# A nanobody against an SCP domain-containing protein: single replacements, one at a time

The target is the SCP domain-containing protein from Hyphomicrobiales, and the binder is a nanobody. Residues are numbered sequentially along each chain shown.

Target sequence: MTPRVDRRFAILLPLALIAGCASPRRRSFSGTPVLRPVDAKAAAAAISSYRRRSGLGAVRPDQILTTAAEQQARAVAAAGDLSHGDFAGRMERLGQDAAWENLALGPTTIAGVIQLWRESPGHDRNLLMRDATRIGIARVDAEAPYWALVLAR

Starting nanobody: QVQLVESGGGLVQPGGSLRLSCAASGIDYRILAMGWYRQAPGKQRELVARSLRFDPPEYADSVKGRFTISRDNDKSTVYLQMNSLKPEDTAVYYCNIIGRSRSTGTQFLSWGQGTQVTVSS

This is the structural model for those sequences.
């Protein structure tokens, strides 16, 4: 069986994720977005437990990916719009040769955001990337919580 | 395309109660969260209560124990029961939703037009 796409490079984007055109009224929040602490070990453990049920290896927190996730969560919160932007370029500049990104709006817990991603086929695929071994995760609050998760080899 | 219909605002004396309703319509999305925000004159809009699909409800500290959010998933409607109302609860109350398109998976946030709540003697 021949793969149609190189998994190492073709899985850089959750497919459903092109930013919506004009975001409706996300700009009505006039306060400064606030970075909220996320228990990275708990997030990695929850994702690893889910991956193990699919026969996949665990993931661990990574500081470089956490910083990238924080920058992305701030960016999408400030824009009021879930856009990956130049994700491939960002990962290349950080020396990541295989990486994937999930974004979300709304959940207030690690369990909630993971469940939201599991219910979306493109986001779920990223959680279950065979080559992923590291993650970074961040939450920035504006009118609602914005989340970014980066997975990498 | 989502439509939000709000009701239940009005004038009430301190210590009184009101119940706000917000119904969301449309079929090409799944509702992930429904919530109530408020904006008093000269102040920023603030979260009051939010009902979440996967998480416990969230409340502002100033309303805990007095306000209760509830949701009727069959009707795509969120309610805010407001008890023990105080003058500082006076504001325009806005409903919003966070939805996800069933066809694209894209999330969005949409607002209602607001309903006035006035608490005065």
């Amino acid at each position: 069986m021949t793969p149609r796409v190189d998994r190492r490079f073709a899985i850089l984007l959750p497919l459903a994720l092109i930013a919506g055109c004009a975001s409706p009224r996300r700009r009505s929040f006039s306060g400064t977005p606030v970075l909220r602490p996320v228990d990275a070990k708990a997030a990695a453990a929850a994702i690893s437990s889910y991956r193990r049920r699919s026969g996949l290896g665990a993931v661990r927190p990574d500081q470089i990916l956490t910083t990238a996730a924080e920058q992305q969560a701030r960016a999408v919160a400030a824009a009021g719009d879930l856009s990956h932007g130049d994700f491939a370029g960002r990962m290349e500049r950080l020396g990541q040769d295989a990486a994937w990104e999930n974004l979300a709006l709304g959940p207030t817990t690690i369990a909630g955001v993971i469940q939201l991603w599991r219910e979306s086929p493109g986001h779920d695929r990223n959680l279950l990337m065979r080559d992923a071994t590291r993650i970074g995760i961040a939450r920035v609050d504006a009118e609602a919580p914005y989340w970014a998760l980066v997975l990498a080899r | 395309q989502v439509q939000l219909v709000e009701s239940g605002g009005g004038l009430v004396q301190p210590g009184g109660s009101l119940r706000l309703s917000c119904a969301a319509s449309g079929i090409d999305y799944r509702i992930l969260a429904m919530g109530w925000y408020r904006q008093a004159p000269g102040k920023q809009r603030e979260l009051v209560a939010r009902s979440l699909r996967f998480d416990p409800p969230e409340y502002a500290d100033s309303v805990k124990g007095r306000f209760t959010i509830s949701r009727d998933n069959d009707k795509s409607t969120v309610y805010l029961q407001m008890n023990s109302l105080k003058p500082e609860d006076t504001a325009v109350y806005y409903c919003n939703i966070i939805g996800r398109s069933r066809s694209t998976g894209t999330q969005f946030l949409s607002w209602g037009q607001g309903t006035q709540v006035t608490v005065s003697s």

Structures and outcomes alike are computed: each effect described here comes from how a structure prediction model scores the interface, and no experiment has confirmed any of them.

## Asp55Leu

Asp55 sits in CDR2 of the nanobody, against a loop of the target. Its side chain hydrogen-bonds to the backbone of the target's Thr108 and to Thr109, and it packs against both threonines. The first mutant puts leucine here.

The replacement is expected to reduce affinity by a large margin, so Asp55 stays. The model no longer settles on a reliable pose, which leaves no new contacts to read. A likely reason is that leucine, being nonpolar, cannot replace aspartate's hydrogen bonds to the threonines.

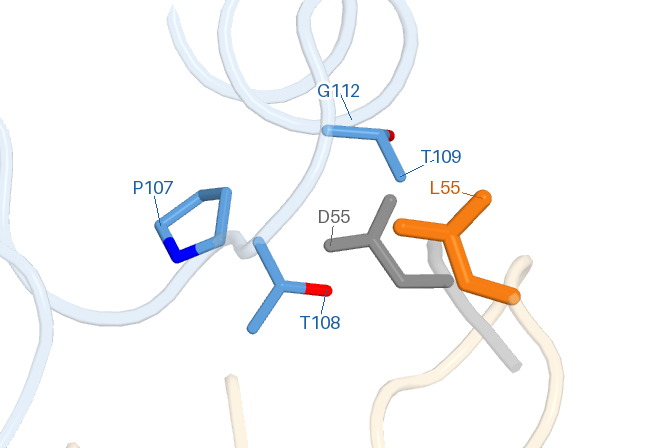
Close-up of Asp55Leu, the mutant laid onto the earlier design's pose, with the old side chain in gray, the new one in orange and target residues Pro107, Thr108, Thr109 and Gly112 in blue. These views use one predicted model apiece and draw its polar contacts as dashes; some don't hold up in repeat predictions, and the text doesn't count them.

## Leu52Glu

Leu52, also in CDR2, packs against the target's Thr108. This mutant swaps the nonpolar side chain for a negatively charged one of broadly similar length.

Computed binding goes down, plainly though not drastically, and the starting sequence remains the best design so far. Again the prediction gives no dependable placement for the new residue. The change in polarity is the probable problem: a charged glutamate pays a cost to leave water, and no partner for it is evident here.

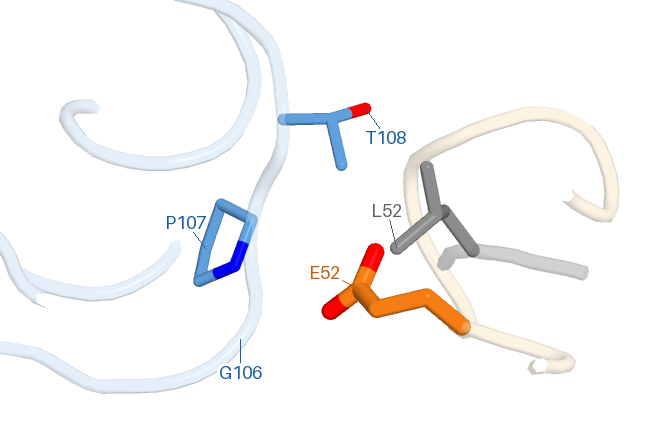
Close-up of Leu52Glu, with target residues Gly106, Pro107 and Thr108.

## Asp55Ser

Back at position 55, the aspartate that bonds to Thr108 and Thr109 of the target is replaced by serine, which is smaller and uncharged but still able to hydrogen-bond.

The mutant underperforms in silico, and heavily; Asp55 is kept. No trustworthy pose emerges, so the fate of the individual bonds is unknown. Polarity alone does not seem to be enough at this position. Serine's shorter side chain probably cannot serve both threonines as aspartate does.

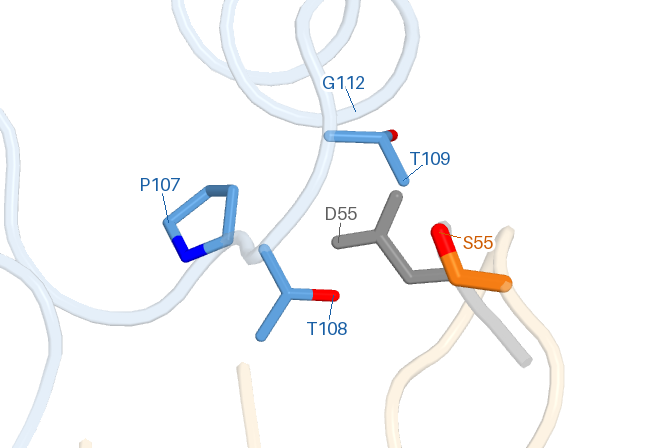
Close-up of Asp55Ser, the mutant laid onto the earlier design's pose, with target residues Pro107, Thr108, Thr109 and Gly112.

## Phe54Tyr

Phe54 in CDR2 lies against a helix of the target, packing on Gly112, Gln115, Leu116 and Glu119. Tyrosine keeps the aromatic ring and adds a hydroxyl group.

This replacement is expected to enhance affinity, and it is carried forward: the best design so far now has Tyr54. All four packing contacts survive, and the tyrosine gains a hydrogen bond to the target's Glu119. The simplest inference is that the hydroxyl gives this acidic residue a polar partner while the ring goes on covering the helix.

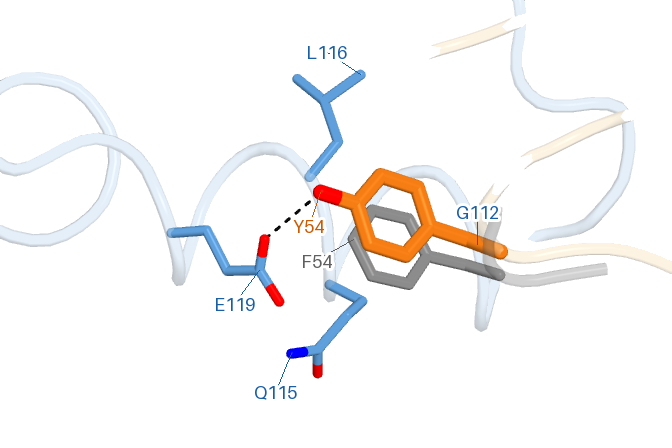
Close-up of Phe54Tyr, with target residues Gly112, Gln115, Leu116 and Glu119.

## Arg100Tyr

Arg100 is in CDR3. In the best design so far, its side chain hydrogen-bonds to the backbone of the target's Leu116, near the end of the same helix. The mutant exchanges this long, positively charged side chain for an aromatic one.

In silico it underperforms the best design so far, and Arg100 is retained. Tyr100 is not idle: it packs on the target's Ser120 and hydrogen-bonds to it, but the link to Leu116 is gone. The bulky, rigid ring may simply suit this spot less well than a flexible chain.

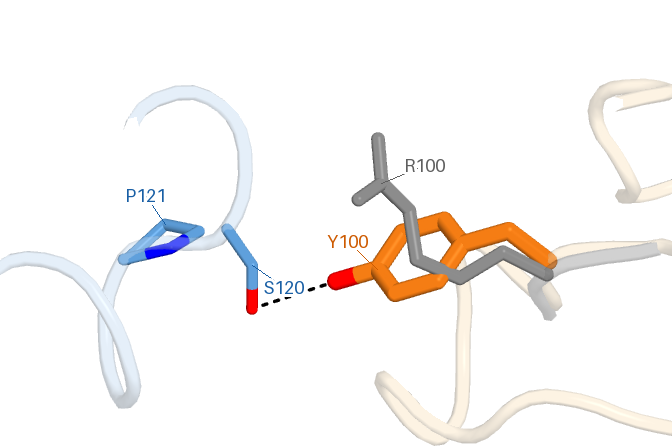
Close-up of Arg100Tyr, the old binder laid onto the new pose, with target residues Ser120 and Pro121.

## Leu109Met

Leu109, towards the end of CDR3, packs on the target's Leu105, which lies in a strand, and on Glu143, which lies in a loop. Methionine is also nonpolar, but longer and more flexible.

Computed binding goes up, and Met109 joins Tyr54 in the best design so far. Met109 still packs on Leu105 but no longer on Glu143. Meanwhile Arg45, in the nanobody's framework, forms a salt bridge with that same Glu143. This new pairing of opposite charges may well account for the gain, with methionine's flexibility perhaps making room for it.

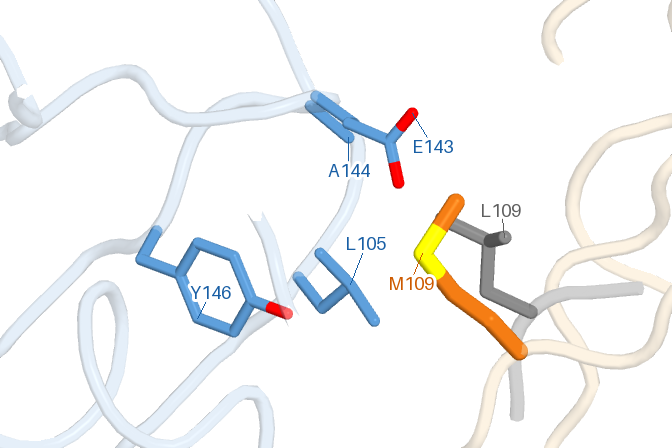
Close-up of Leu109Met, with target residues Leu105, Glu143, Ala144 and Tyr146.

## Thr106Asp

Thr106 belongs to CDR3 but has no lasting contact with the target in the best design so far. The mutant introduces a negative charge here.

Computed binding is essentially unchanged, and the threonine stays. Asp106 finds no steady partner on the target either, which fits the flat result. One side effect appears elsewhere: the nanobody's Arg45 now lies close to the target's Arg27, a pairing of like charges that would not be expected to help.

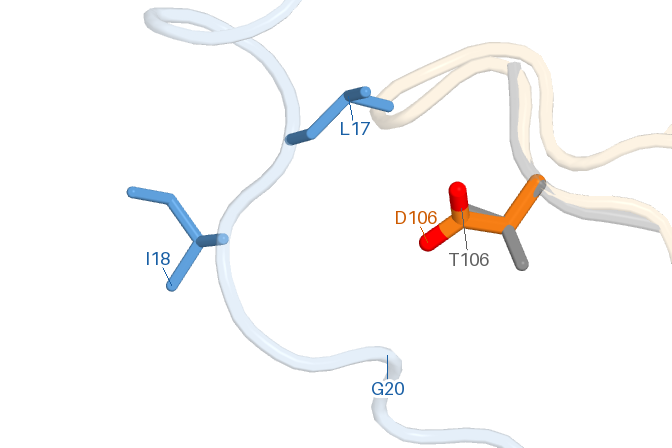
Close-up of Thr106Asp, the old binder laid onto the new pose, with target residues Leu17, Ile18 and Gly20.

## Tyr54Leu

Tyr54, brought in earlier, packs on Gly112, Gln115, Leu116 and Glu119 of the target helix and hydrogen-bonds to Glu119. Leucine removes both the ring and the hydroxyl but stays nonpolar.

The expected loss of affinity is large, and Tyr54 remains. Leu54 packs only on Gln115. The whole pose shifts as well: Arg100 loses its hydrogen bond to the backbone of Leu116, and the framework's Trp111 no longer packs on Glu143. Leucine is probably too small to cover the helix surface that an aromatic ring fills.

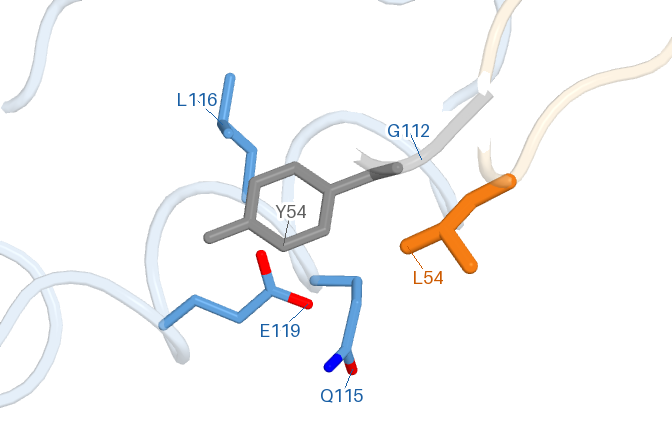
Close-up of Tyr54Leu, with target residues Gly112, Gln115, Leu116 and Glu119.

## Gln107Pro

Gln107 in CDR3 does two jobs. It packs on the target's Leu82, Ala104, Leu105 and Leu116, and its side chain hydrogen-bonds to the backbone of Leu105. Proline is compact, rigid and unable to make a side-chain hydrogen bond.

This mutant falls far behind the best design so far in silico, and Gln107 stays. Of the original contacts, only the packing on Leu82 persists. Proline probably fails on both counts, offering too little surface for packing and no polar group for the strand.

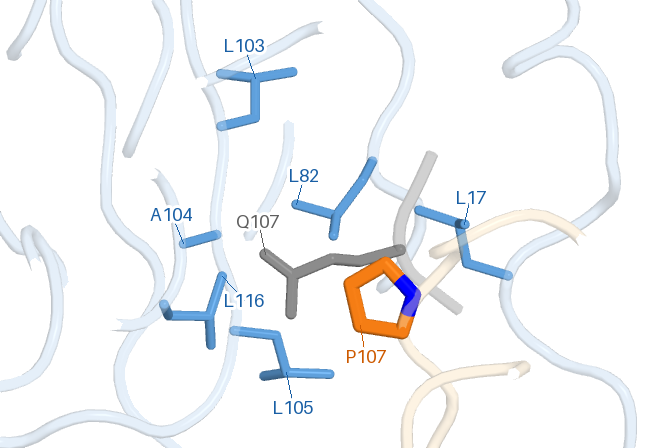
Close-up of Gln107Pro, with target residues Leu17, Leu82, Leu103, Ala104, Leu105 and Leu116.

## Gln107Met

The same glutamine is now replaced by methionine, which is similar in length and flexibility but lacks the polar end. The comparison comes close to isolating the hydrogen bond to the backbone of the target's Leu105.

Computed binding goes down steeply, and glutamine is kept. Met107 packs on the same four target residues, Leu82, Ala104, Leu105 and Leu116, yet the hydrogen bond is missing. With the packing preserved, the lost bond is the most likely cause of the drop.

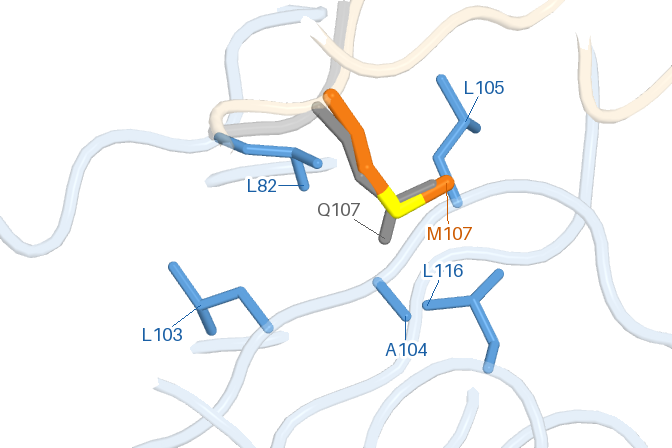
Close-up of Gln107Met, with target residues Leu82, Leu103, Ala104, Leu105 and Leu116.

## Asp55Met

In the best design so far, Asp55 still hydrogen-bonds to the backbone of the target's Thr108 and to Thr109, and packs on Thr109. Methionine offers a longer, flexible and nonpolar side chain.

The replacement is expected to reduce affinity severely, and it is dropped. The predicted pose is too uncertain to interpret. As with leucine, the likely shortfall is polarity: extra length does not make up for the hydrogen bonds.

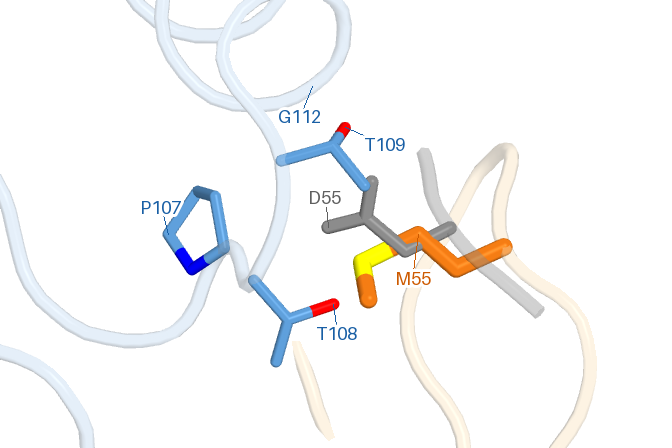
Close-up of Asp55Met, the mutant laid onto the earlier design's pose, with target residues Pro107, Thr108, Thr109 and Gly112.

## Asp55Tyr

Tyrosine at position 55 combines a hydroxyl group with a large aromatic ring, in place of the small acidic side chain that bonds to the target's Thr108 and Thr109.

In silico the mutant does far worse than the best design so far, so Asp55 stays. Once more the model offers no pose worth reading. Tyrosine can hydrogen-bond, so size is the likelier obstacle: the ring is much bulkier than the aspartate it would have to replace beside the threonines.

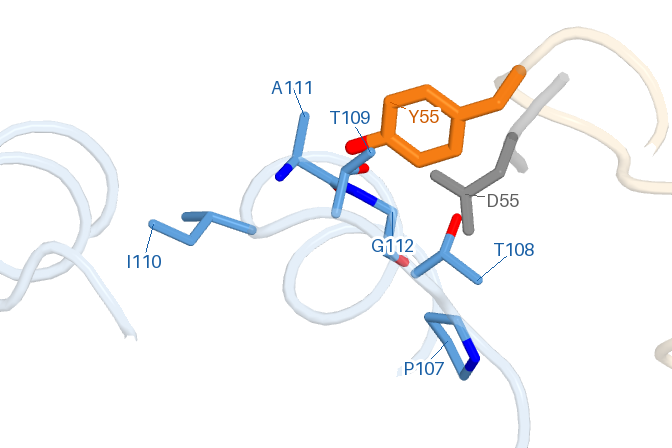
Close-up of Asp55Tyr, the mutant laid onto the earlier design's pose, with target residues Pro107, Thr108, Thr109, Ile110, Ala111 and Gly112.

## Asp55Gly

Glycine takes away the side chain at position 55 altogether, and with it every bond that Asp55 makes to the target's Thr108 and Thr109.

Computed binding falls sharply, and the aspartate is retained. The binding pose is again unresolved. Glycine adds no bulk that could clash, so the loss probably reflects the missing aspartate contacts, perhaps along with the extra flexibility glycine gives a loop.

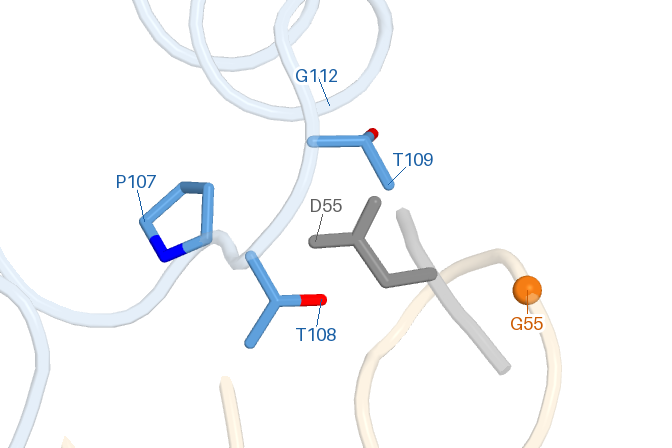
Close-up of Asp55Gly, the mutant laid onto the earlier design's pose, with target residues Pro107, Thr108, Thr109 and Gly112.

## Arg100Met

Arg100 still hydrogen-bonds to the backbone of the target's Leu116. Methionine keeps a long, flexible chain at this CDR3 position but gives up the charge and the hydrogen bond.

The predicted affinity stays about where it was, and Arg100 is kept. The pose shifts, and Met100 makes only slight contact with the target's Leu116 and Ser120. The contacts do not explain why so little is lost; the flexible chain may adapt here more easily than the rigid ring of tyrosine.

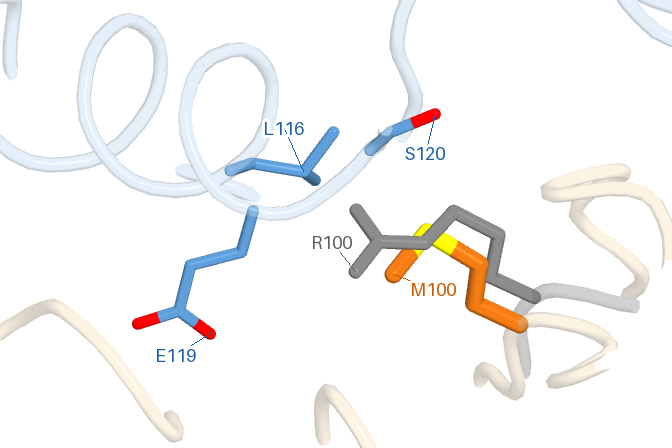
Close-up of Arg100Met, with target residues Leu116, Glu119 and Ser120.

## Gln107Tyr

Gln107 holds its packing on Leu82, Ala104, Leu105 and Leu116 of the target and its hydrogen bond to the backbone of Leu105. Tyrosine brings a larger, aromatic side chain that still has a polar group.

A large drop in computed binding follows, and Gln107 stays. Tyr107 packs on all four of those residues, but the bond to Leu105 is lost. Nearby, Arg100 trades its hydrogen bond to the backbone of Leu116 for one to Ser120. As with methionine, packing without the Leu105 bond appears insufficient.

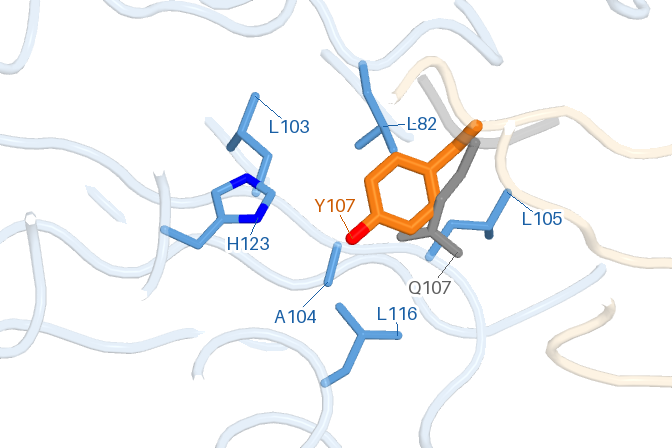
Close-up of Gln107Tyr, the old binder laid onto the new pose, with target residues Leu82, Leu103, Ala104, Leu105, Leu116 and His123.

## Arg53Leu

Arg53 in CDR2 forms a salt bridge with Glu119 on the target helix. Leucine removes the positive charge and leaves a shorter, nonpolar side chain.

The mutant outperforms the best design so far in silico, and Leu53 is carried forward alongside Tyr54 and Met109. The contacts do not explain this. Leu53 has no steady contact with the target, the pose shifts, and two other interactions disappear: Arg100's hydrogen bond to the backbone of Leu116 and Met109's packing on Leu105. Arg30 in CDR1 also pairs with Glu119 in the starting design, so Arg53's charge may have been partly redundant, but that would account for tolerance rather than for a gain.

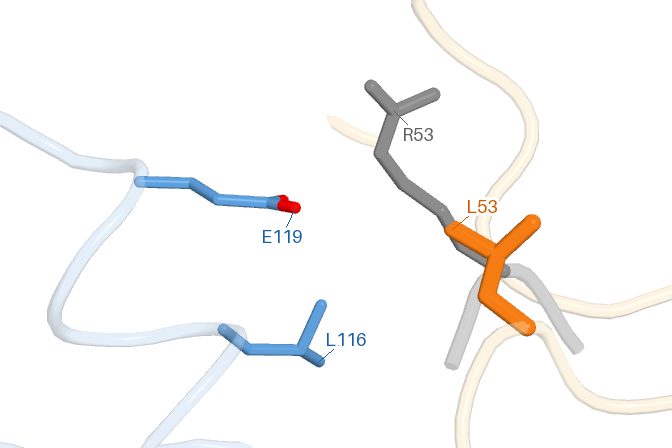
Close-up of Arg53Leu, with target residues Leu116 and Glu119.

## Leu52Tyr

Leu52 packs on the target's Thr108, as it did at the start. The mutant replaces it with a much larger aromatic residue.

The replacement is expected to cost a great deal of affinity, and Leu52 remains. Tyr52 packs on the target's Gly106 and Pro107 instead of Thr108. The pose moves with it: Met109 regains its packing on Leu105, while Glu58 in CDR2 loses its contact with Thr108. The ring is probably too big for the place leucine occupies, pushing the loop away from Thr108.

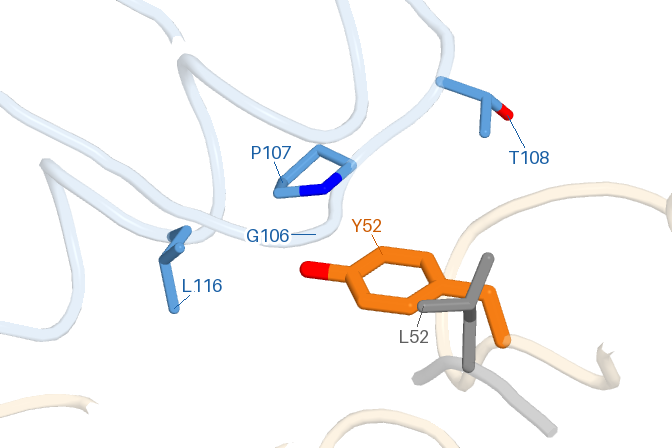
Close-up of Leu52Tyr, with target residues Gly106, Pro107, Thr108 and Leu116.

## Arg100Thr

In the current best design so far, Arg100 forms a salt bridge with the target's Glu119. Threonine is short and uncharged.

Computed binding goes down, and Arg100 is kept. Thr100 has no steady contact with the target. The pose shifts, and two contacts are gained, Leu32 of CDR1 on Pro107 and Tyr54 on Gly112, but they do not compensate. Loss of the salt bridge is the probable reason. Methionine's neutral result came in an earlier design, where Arg100 was bonded to the backbone of Leu116 instead.

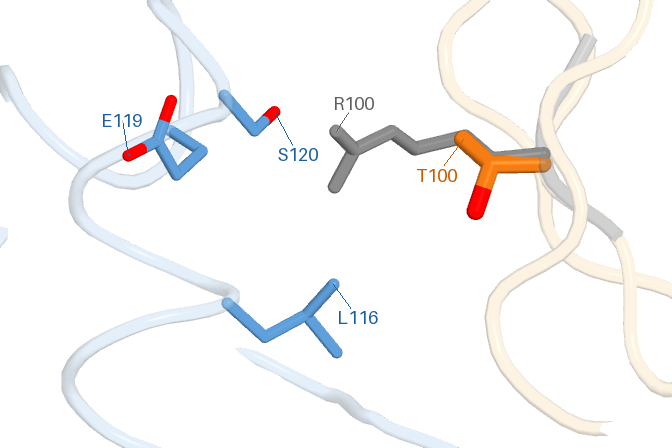
Close-up of Arg100Thr, with target residues Leu116, Glu119 and Ser120.

## The final design

The best design overall is the one carrying Phe54Tyr, Leu109Met and Arg53Leu. Its computed binding is far better than that of the starting nanobody, though the predicted interface is only moderately confident.

Final nanobody: QVQLVESGGGLVQPGGSLRLSCAASGIDYRILAMGWYRQAPGKQRELVARSLLYDPPEYADSVKGRFTISRDNDKSTVYLQMNSLKPEDTAVYYCNIIGRSRSTGTQFMSWGQGTQVTVSS

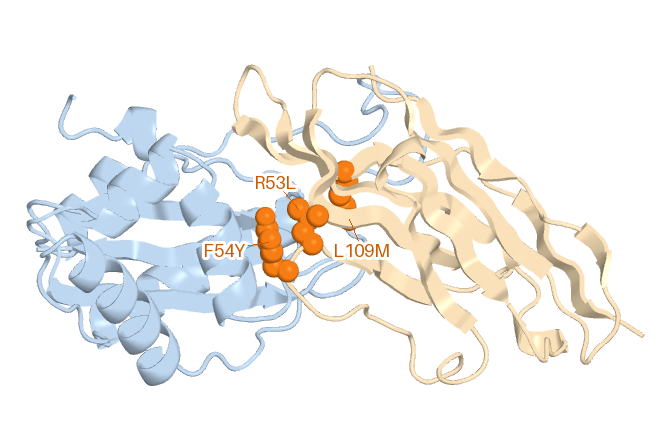
The whole final complex, with the target in pale blue, the binder in pale orange and the side chains that differ from the start as orange spheres.

## What this target wants from a binder

The predictions favor a binder that meets the target's Thr108 and Thr109 with an aspartate at position 55. Leucine, serine, methionine, tyrosine and glycine all cost heavily there, so neither polarity nor size alone is enough. Asparagine and glutamate are untested, which leaves open how much the charge itself matters.

Position 107 needs glutamine's combination of packing and a hydrogen bond to the backbone of Leu105. Methionine and tyrosine keep the packing and still lose badly, as does proline.

Position 54 favors an aromatic ring against the target helix, preferably tyrosine, which can also bond to Glu119; leucine is too small. Position 52, beside Thr108, favors a compact nonpolar residue such as leucine over a charge or a large ring.

Other preferences are less certain. Arginine at 100 is the safest choice, because tyrosine and threonine both lower computed binding, but methionine once matched it. Methionine at 109 is favored over leucine, possibly through the salt bridge between Arg45 and the target's Glu143. Leucine at 53 is favored over arginine for reasons the contacts do not show, a reminder that an additional salt bridge is not always an advantage. Position 106 tolerates either threonine or aspartate.

The things to avoid, then, are nonpolar replacements where the target's backbone needs a hydrogen-bonding partner, and bulky ones where the binder's loop sits close to the threonines.